The target is a DMP19 family protein from Methylomicrobium lacus.

Target sequence: MADLIDTTVDKLIRRGFDPMRSPFAHKVAVMLVTAQGIIDNGGFEYLFGNPFHQETRLEDFIAVYEAVGAAKSAEAFQVALTRWREGLSDFESLDAVLWANSEANYKKLDEYIVNHESEYV

Starting nanobody binder, numbered sequentially: QVQLAESGGGLVQPGGSLRLSCSASGGTILLDYMGWYRQAPGKQRELVASINEILGGITNYADSVKGRFTISRDNVEKRVYLEMNNLKPEDTAVYYCNAKRRRVSYWGQGTQVTVSS

The predicted pose of the binder on its target:
């Protein structure tokens, strides 16, 4: 049985999702899944070390976590972004926040998509 | 239930090339990453290469294969390729397709790559 997050994100990607130009609700679905997946597999170091972020607005990643109500994850992301911009690379405690909240963040995203269904038609 | 099927392994001489393929099936599954791990006899399984399935172009390579191996994906199907060039005897291993979703890993049965004169 297909997951709502899975079907929604797959649809948006197939329609040509653009991290700079797509509607905010589409960013919430696609960018949250992208960031959570990257951080779950390699932490903030992996995210900031990958050149793809140059084609995004990094603050949008924070905004999408805020939008779903993932306040702790959004805060950790903001601290990590600030550290990275200052040339620091100590992310361990911030990674742990995202790891501990990964399942909850996906659940919050599911709820967001349900509550904004018309944005994903 | 994600199922992974690998192909493309074999015996090749040093300096040769091989192309591995892996497909994922199980409906309309969204995957975070697909990629390849390898395991030589008596050694631990190690990452070879992976690619993000959401926003494409986000790749990760083991240092030992950078510049020689290239991971790519199909734009339509859940399928990834590993182009292996300039193969060396130390690349000899069972290569396992791997897919990940929300911290869950799925594994193929593996395909043998042997680099020998």
């Amino acid at each position: 049985m297909a997951d709502l997050i899975d079907t929604t994100v797959d649809k948006l990607i197939r329609r040509g999702f653009d991290p700079m130009r797509s509607p905010f609700a589409h960013k919430v679905a696609v960018m949250l899944v992208t960031a959570q997946g990257i951080i779950d597999n390699g932490g903030f170091e992996y995210l900031f070390g990958n050149p793809f972020h140059q084609e995004t607005r990094l603050e949008d990643f924070i905004a999408v976590y805020e939008a779903v109500g993932a306040a702790k994850s959004a805060e950790a992301f903001q601290v990590a972004l600030t550290r990275w911009r200052e040339g620091l690379s100590d992310f361990e405690s911030l990674d742990a926040v995202l790891w501990a909240n990964s399942e909850a963040n996906y659940k919050k995203l599911d709820e967001y998509i349900v509550n904004h269904e018309s944005e994903y038609v | 239930q994600v199922q992974l099927a690998e192909s493309g392994g074999g015996l090749v001489q040093p300096g040769g090339s091989l192309r591995l393929s892996c497909s994922a099936s199980g409906g309309t599954i969204l995957l975070d990453y697909m990629g390849w791990y390898r395991q030589a006899p008596g050694k631990q399984r190690e990452l070879v290469a992976s690619i993000n399935e959401i926003l494409g172009g986000i790749t990760n390579y083991a240092d030992s294969v950078k510049g020689r191996f290239t991971i790519s994906r199909d734009n339509v199907e859940k399928r990834v390729y590993l182009e292996m060039n300039n193969l060396k005897p130390e690349d000899t291993a069972v290569y396992y397709c791997n897919a990940k979703r929300r911290r869950v890993s799925y594994w193929g049965q593996g395909t043998q790559v042997t680099v020998s004169s």

All structures and binding outcomes here are computed predictions, untested by experiment.

Is p.Leu30Gly/p.Leu55Arg/p.Thr59Glu/p.Arg102Lys likely to make the binder stickier toward the target?

Result: No, it is predicted to be far less sticky. Originally, binder Leu30 rests on target Asp6 and Val9, Leu55 covers target Phe17, Val30 and Thr34, Thr59 grazes target Asn50, and Arg102 forms salt bridges with target Asp3 and Asp6. The variant cannot be placed reliably, and no single substitution can be blamed.

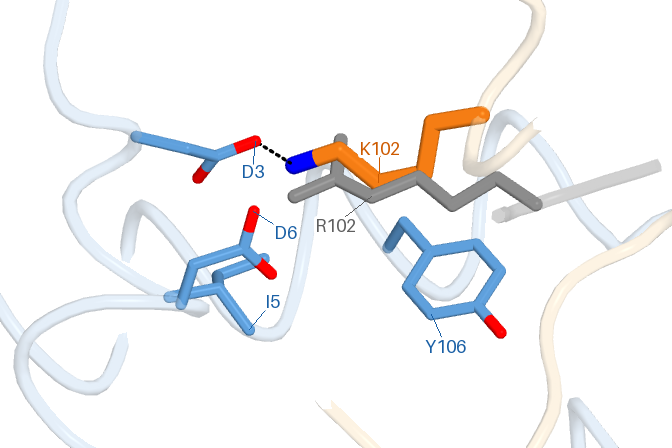
Binder p.Arg102Lys, old side chain gray and new orange, with target Asp3, Asp6 and Tyr106 in blue. These views use one predicted model apiece and draw its polar contacts as dashes; the text counts only contacts that most of the models share.

Could p.Arg102Val weaken the interaction with the target?

Result: Yes, it is expected to weaken it greatly. Binder Arg102, in CDR3, pairs with target Asp3 and Asp6 and leans on target Tyr106. Valine lacks both the charge and the reach, which probably explains why no convincing complex emerges.

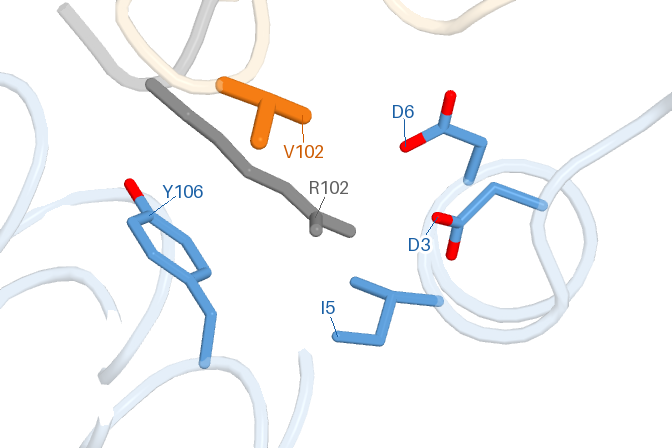
Binder p.Arg102Val, overlaid on the earlier pose, with target Asp3, Asp6 and Tyr106.

How does p.Lys100Trp fare against the best design so far?

Result: It fares about equally in the prediction. This CDR3 position trades a hydrogen bond to target Asn41 for packing against the same residue, apparently an even exchange. Lysine stays.

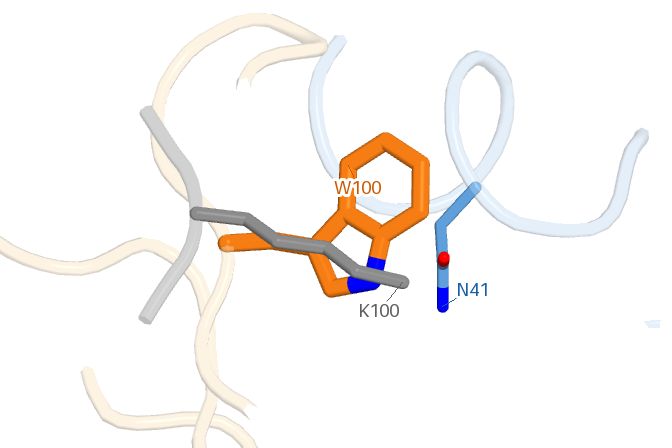
Binder p.Lys100Trp with target Asn41.

Where does p.Leu30Met belong: stronger binder, weaker binder, or no change?

Result: Weaker binder, as modelled. Leucine in CDR1 contacts target Asp6 and Val9, whereas the methionine variant has no dependable placement. A longer, more flexible side chain may fit this helical surface poorly.

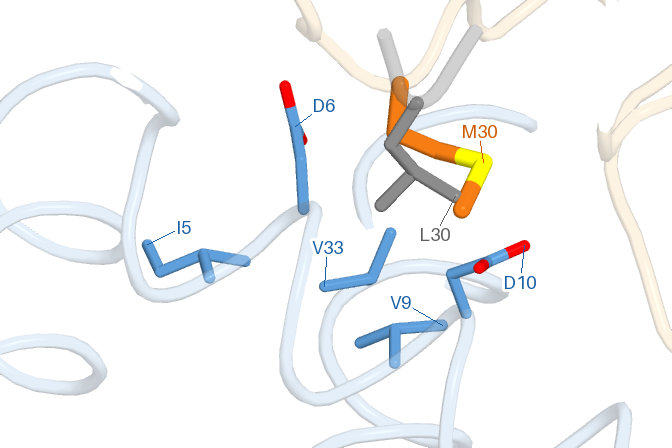
Binder p.Leu30Met with target Asp6, Val9 and Asp10.

Is p.Leu30Val likely to make the binder stickier?

Result: Yes, it is predicted to be much stickier, and becomes the best design so far. Valine keeps leucine's contacts with target Asp6 and Val9. Binder Thr28 now meets target Thr7 and Asp10, and binder Asn52 reaches target Tyr46, suggesting that the shorter side chain lets the loops settle closer.

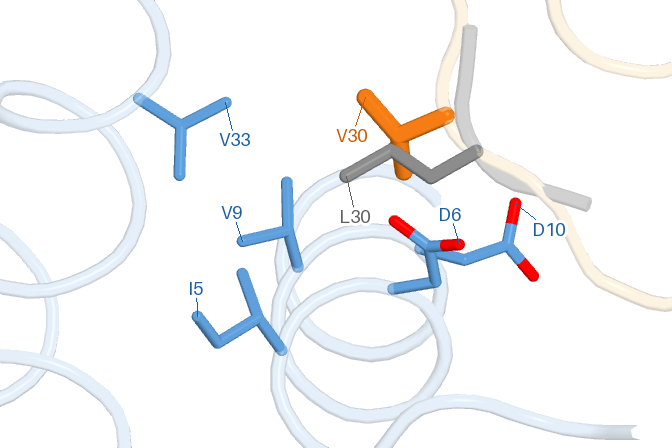
Binder p.Leu30Val with target Asp6, Val9 and Asp10.

Could p.Leu55Ala/p.Ile58Val/p.Arg101Asn/p.Arg102Gly weaken the interaction?

Result: Yes, a severe weakening is predicted, with no trustworthy pose. Beforehand, both binder arginines pair with target Asp3 and Asp6, while Leu55 and Ile58 cover a largely hydrophobic target surface including Phe17, Ile38, Tyr46 and Phe52. Losing charge and bulk together plausibly undermines both patches.

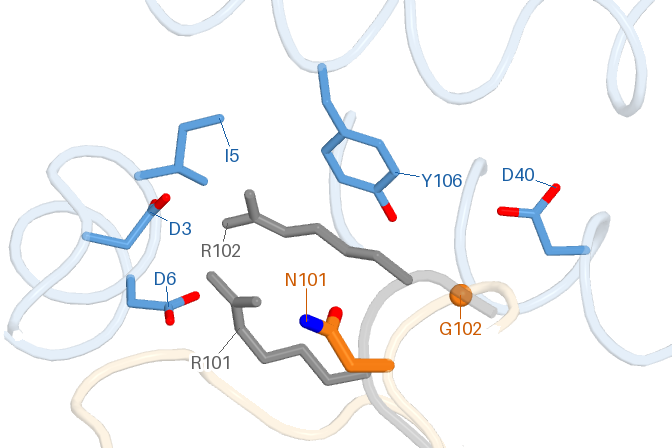
Binder p.Arg101Asn/p.Arg102Gly, overlaid on the earlier pose, with target Asp3, Asp6 and Tyr106.

How does p.Thr28Ile compare with the best design so far?

Result: Its computed binding is about equal. Isoleucine sits against target Thr7 and Asp10 just as threonine does, so the hydroxyl seems dispensable. Binder Asn52 loses contact with target Tyr46, and the substitution is not adopted at this step.

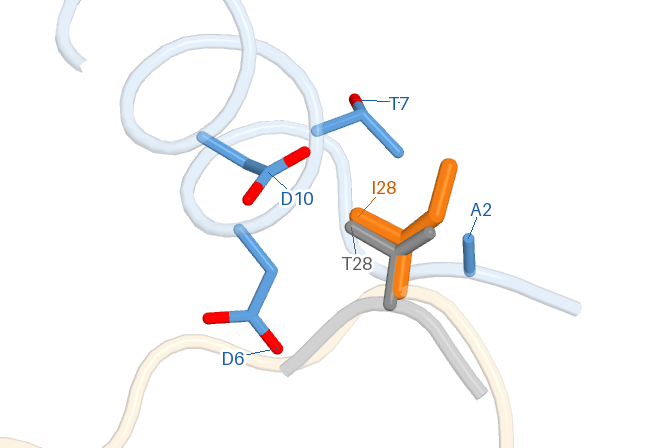
Binder p.Thr28Ile with target Thr7 and Asp10.

Which bin suits p.Glu53Gln: stronger binder, weaker binder, or no change?

Result: Stronger binder, by prediction, and it is carried forward. Glutamate in CDR2 lies against target Thr34 and Ile38, while glutamine makes no lasting contact. Binder Tyr33 replaces Asn52 against target Tyr46, and binder Ile54 gains target Thr34. Removing a charge from a mostly nonpolar surface may be the benefit.

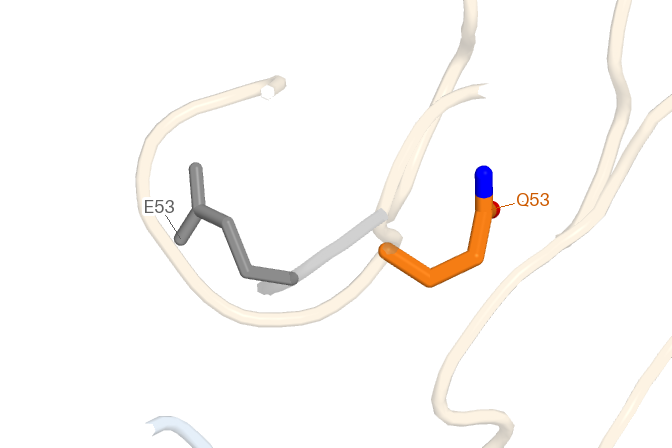
Binder p.Glu53Gln, with the old binder overlaid on the new pose.

Is p.Leu55Phe likely to make the binder stickier?

Result: No, it is modelled as less sticky. The ring keeps leucine's target partners, Phe17, Val30, Thr34 and Phe52, and adds Pro19, Met31 and Thr56. Binder Tyr33 loses target Tyr46, but the contacts do not clearly explain the decline.

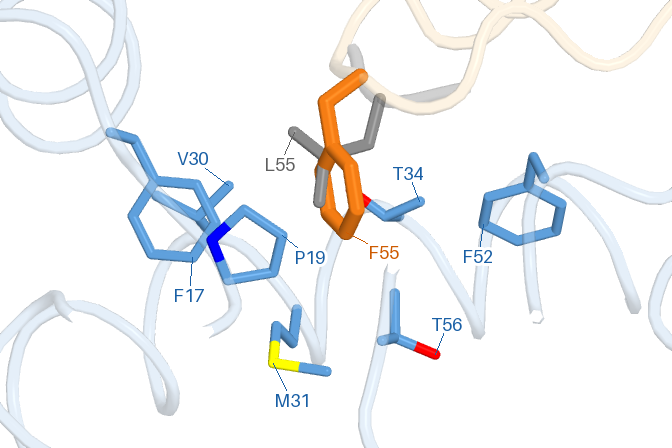
Binder p.Leu55Phe with target Phe17, Pro19, Met31 and Phe52.

Could p.Asn52His weaken the interaction?

Result: Unlikely; predicted binding stays similar. Asparagine only brushes target Ile38, whereas the larger histidine rests on target Thr34 and Ile38. The added contact brings no evident advantage, so the best design so far is unchanged.

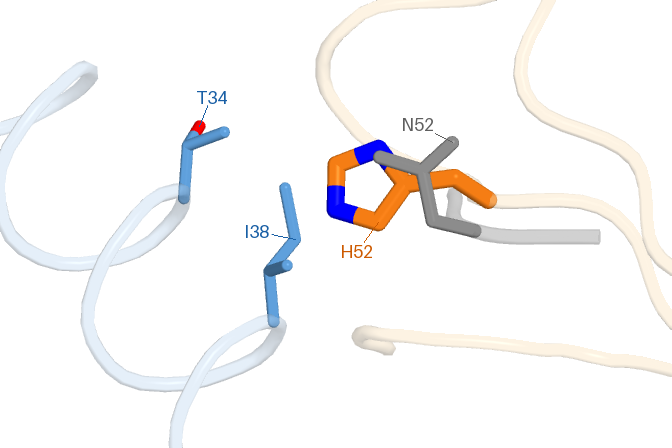
Binder p.Asn52His with target Thr34 and Ile38.

How does p.Tyr33Thr/p.Leu55Val/p.Ile58Thr/p.Lys100Arg fare against the best design so far?

Result: It fares far worse in the prediction. Binder position 33 gives up its packing on target Asn41 and Tyr46, Val55 loses target Val30 and Phe52, and Thr58 retains only target Asn50. Binder Arg100, like lysine, merely skims the surface. Thinner hydrophobic packing is a likely cause, though the individual effects cannot be separated.

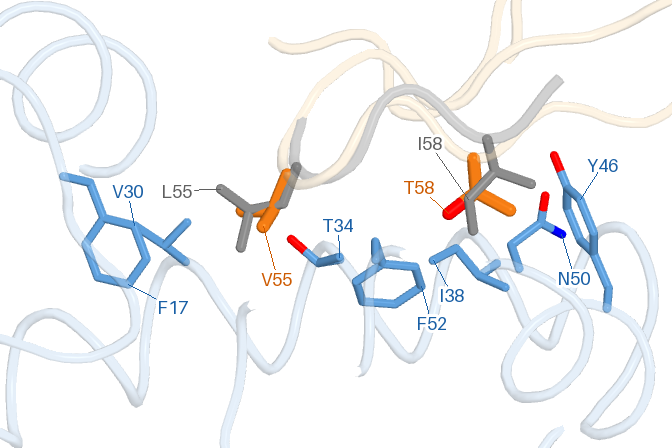
Binder p.Leu55Val/p.Ile58Thr with target Phe17, Tyr46, Asn50 and Phe52.

Does p.Thr28Ile/p.Asn52His/p.Leu55Phe/p.Gly57Ser give a stronger binder, a weaker binder, or no change?

Result: A stronger binder is predicted, and all four substitutions are kept. Binder Ile28 holds on to target Thr7 and Asp10, His52 meets target Thr34, and Phe55 exchanges target Phe17 and Val30 for Pro19. Ser57 lightly touches target Asn50, Phe52 and Glu55, where glycine had no steady partner, while binder Ile54 loses target Val33 and Thr34. Singly, the first three were neutral or harmful, and serine is untested alone, so either it or the combination could be responsible.

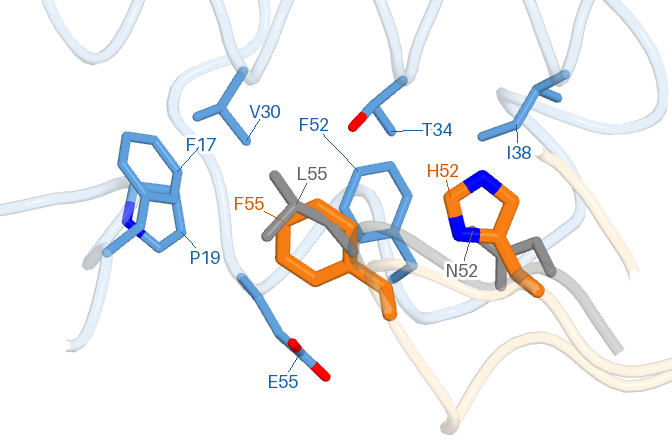
Binder p.Asn52His/p.Leu55Phe with target Phe17, Pro19, Thr34 and Phe52.

Is p.Ile28Tyr/p.Asp32Ser/p.His52Ser/p.Ile54Tyr likely to make the binder stickier?

Result: No, it is expected to be much less sticky. The replaced residues contact target Thr7 and Asp10, Gly37, Thr34 and Ile13, respectively. Tyrosines might crowd these helices while serines leave gaps, but without a reliable pose this is conjecture.

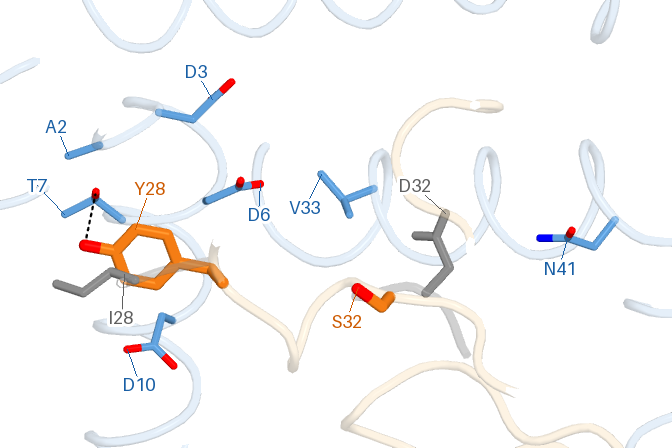
Binder p.Ile28Tyr/p.Asp32Ser with target Thr7, Asp10, Val33 and Asn41.

Could p.Ile28Thr/p.Val30Ala/p.Phe55Leu/p.Arg102Tyr weaken the interaction?

Result: Yes, the computed interaction is far weaker and its geometry uncertain. Binder positions 28 and 55 revert to earlier residues, alanine trims the side chain facing target Asp6, Val9 and Asp10, and tyrosine cannot reproduce arginine's salt bridges. The loss echoes p.Arg102Val, although the other substitutions may contribute.

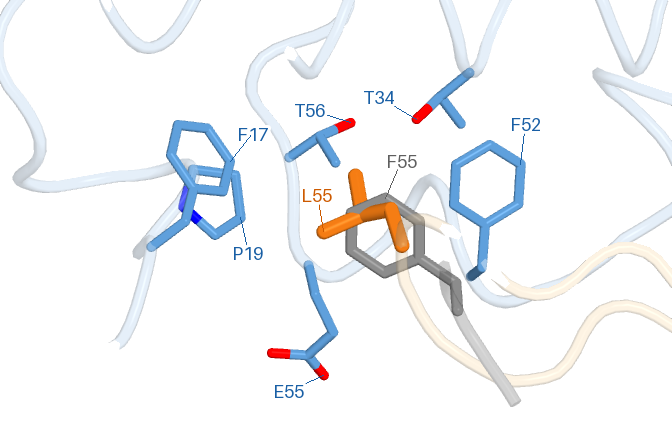
Binder p.Phe55Leu with target Pro19, Thr34 and Phe52.

How does p.Ile58Thr compare with the best design so far?

Result: It is predicted to fare far worse. Isoleucine nestles against target Tyr46, Asn50 and Phe52. Threonine gains a hydrogen bond to target Asn50 but loses both aromatic partners. That hydrophobic packing seems to outweigh the new bond and the contacts picked up by binder His52, Ile54 and Phe55.

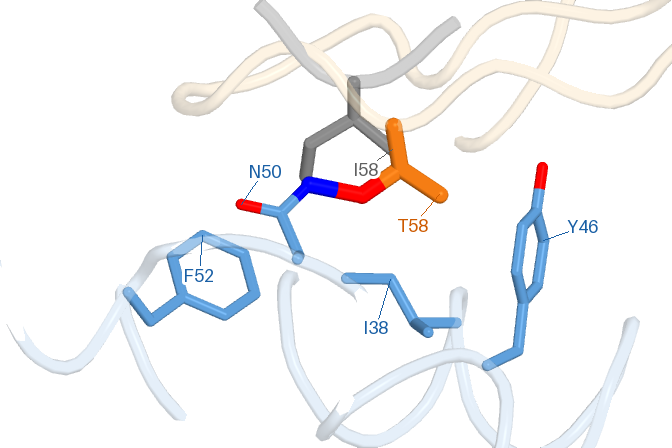
Binder p.Ile58Thr with target Tyr46, Asn50 and Phe52.

Where does p.Ile28Gln/p.Asp32Gly/p.Thr59His/p.Arg102Lys belong: stronger binder, weaker binder, or no change?

Result: Much weaker binder, as modelled. Binder position 28 loses target Asp10, position 32 loses target Gly37, and position 59 loses its faint contacts. Lys102 keeps target Asp3 and Tyr106 but drops Asp6 and Ile5, perhaps because it lacks arginine's broad charged group. New contacts from binder Ile54 and Phe55 apparently cannot offset these combined losses.

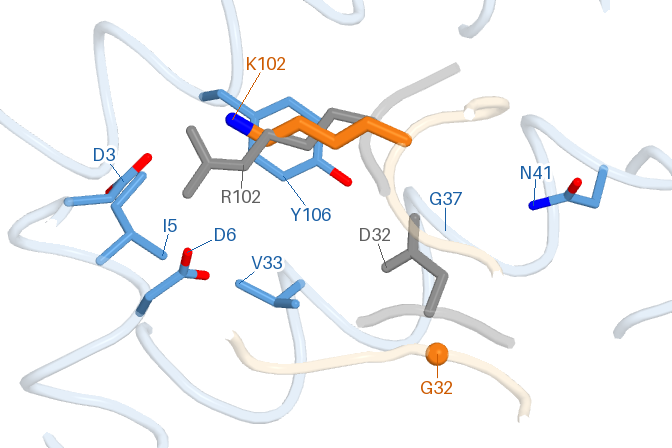
Binder p.Asp32Gly/p.Arg102Lys with target Asp3, Asp6, Gly37 and Tyr106.

Which design comes out best overall?

It is the one carrying p.Thr28Ile/p.Leu30Val/p.Asn52His/p.Glu53Gln/p.Leu55Phe/p.Gly57Ser, with a confidently modelled interface and far better predicted binding than the start.

Final sequence: QVQLAESGGGLVQPGGSLRLSCSASGGIIVLDYMGWYRQAPGKQRELVASIHQIFGSITNYADSVKGRFTISRDNVEKRVYLEMNNLKPEDTAVYYCNAKRRRVSYWGQGTQVTVSS

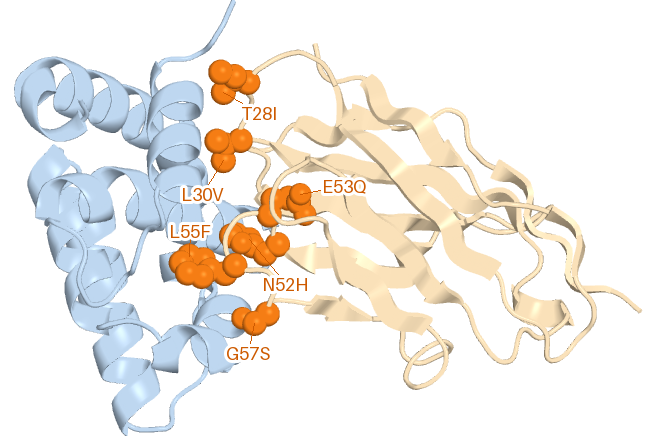
The final complex, target pale blue and binder pale orange, with side chains that differ from the start as orange spheres.

What does this target want from a binder?

The predictions favor positive charge in CDR3, where binder Arg101 and Arg102 pair with target Asp3 and Asp6, and Arg103 with target Asp40. The evidence is firmest for Arg102, the only one replaced alone. They also favor compact, nonpolar valine at binder position 30, hydrophobic Ile58 against target Tyr46 and Phe52, and glutamine over glutamate at binder position 53. Binder Tyr33 adds aromatic packing on target Ile38, Asn41 and Tyr46, while Ile28, His52, Phe55 and Ser57 are supported only as a group.

The predictions argue against removing the binder's Arg102, putting methionine at position 30, making position 58 polar, or shrinking several packing residues together. Extra contacts alone do not ensure better predicted binding.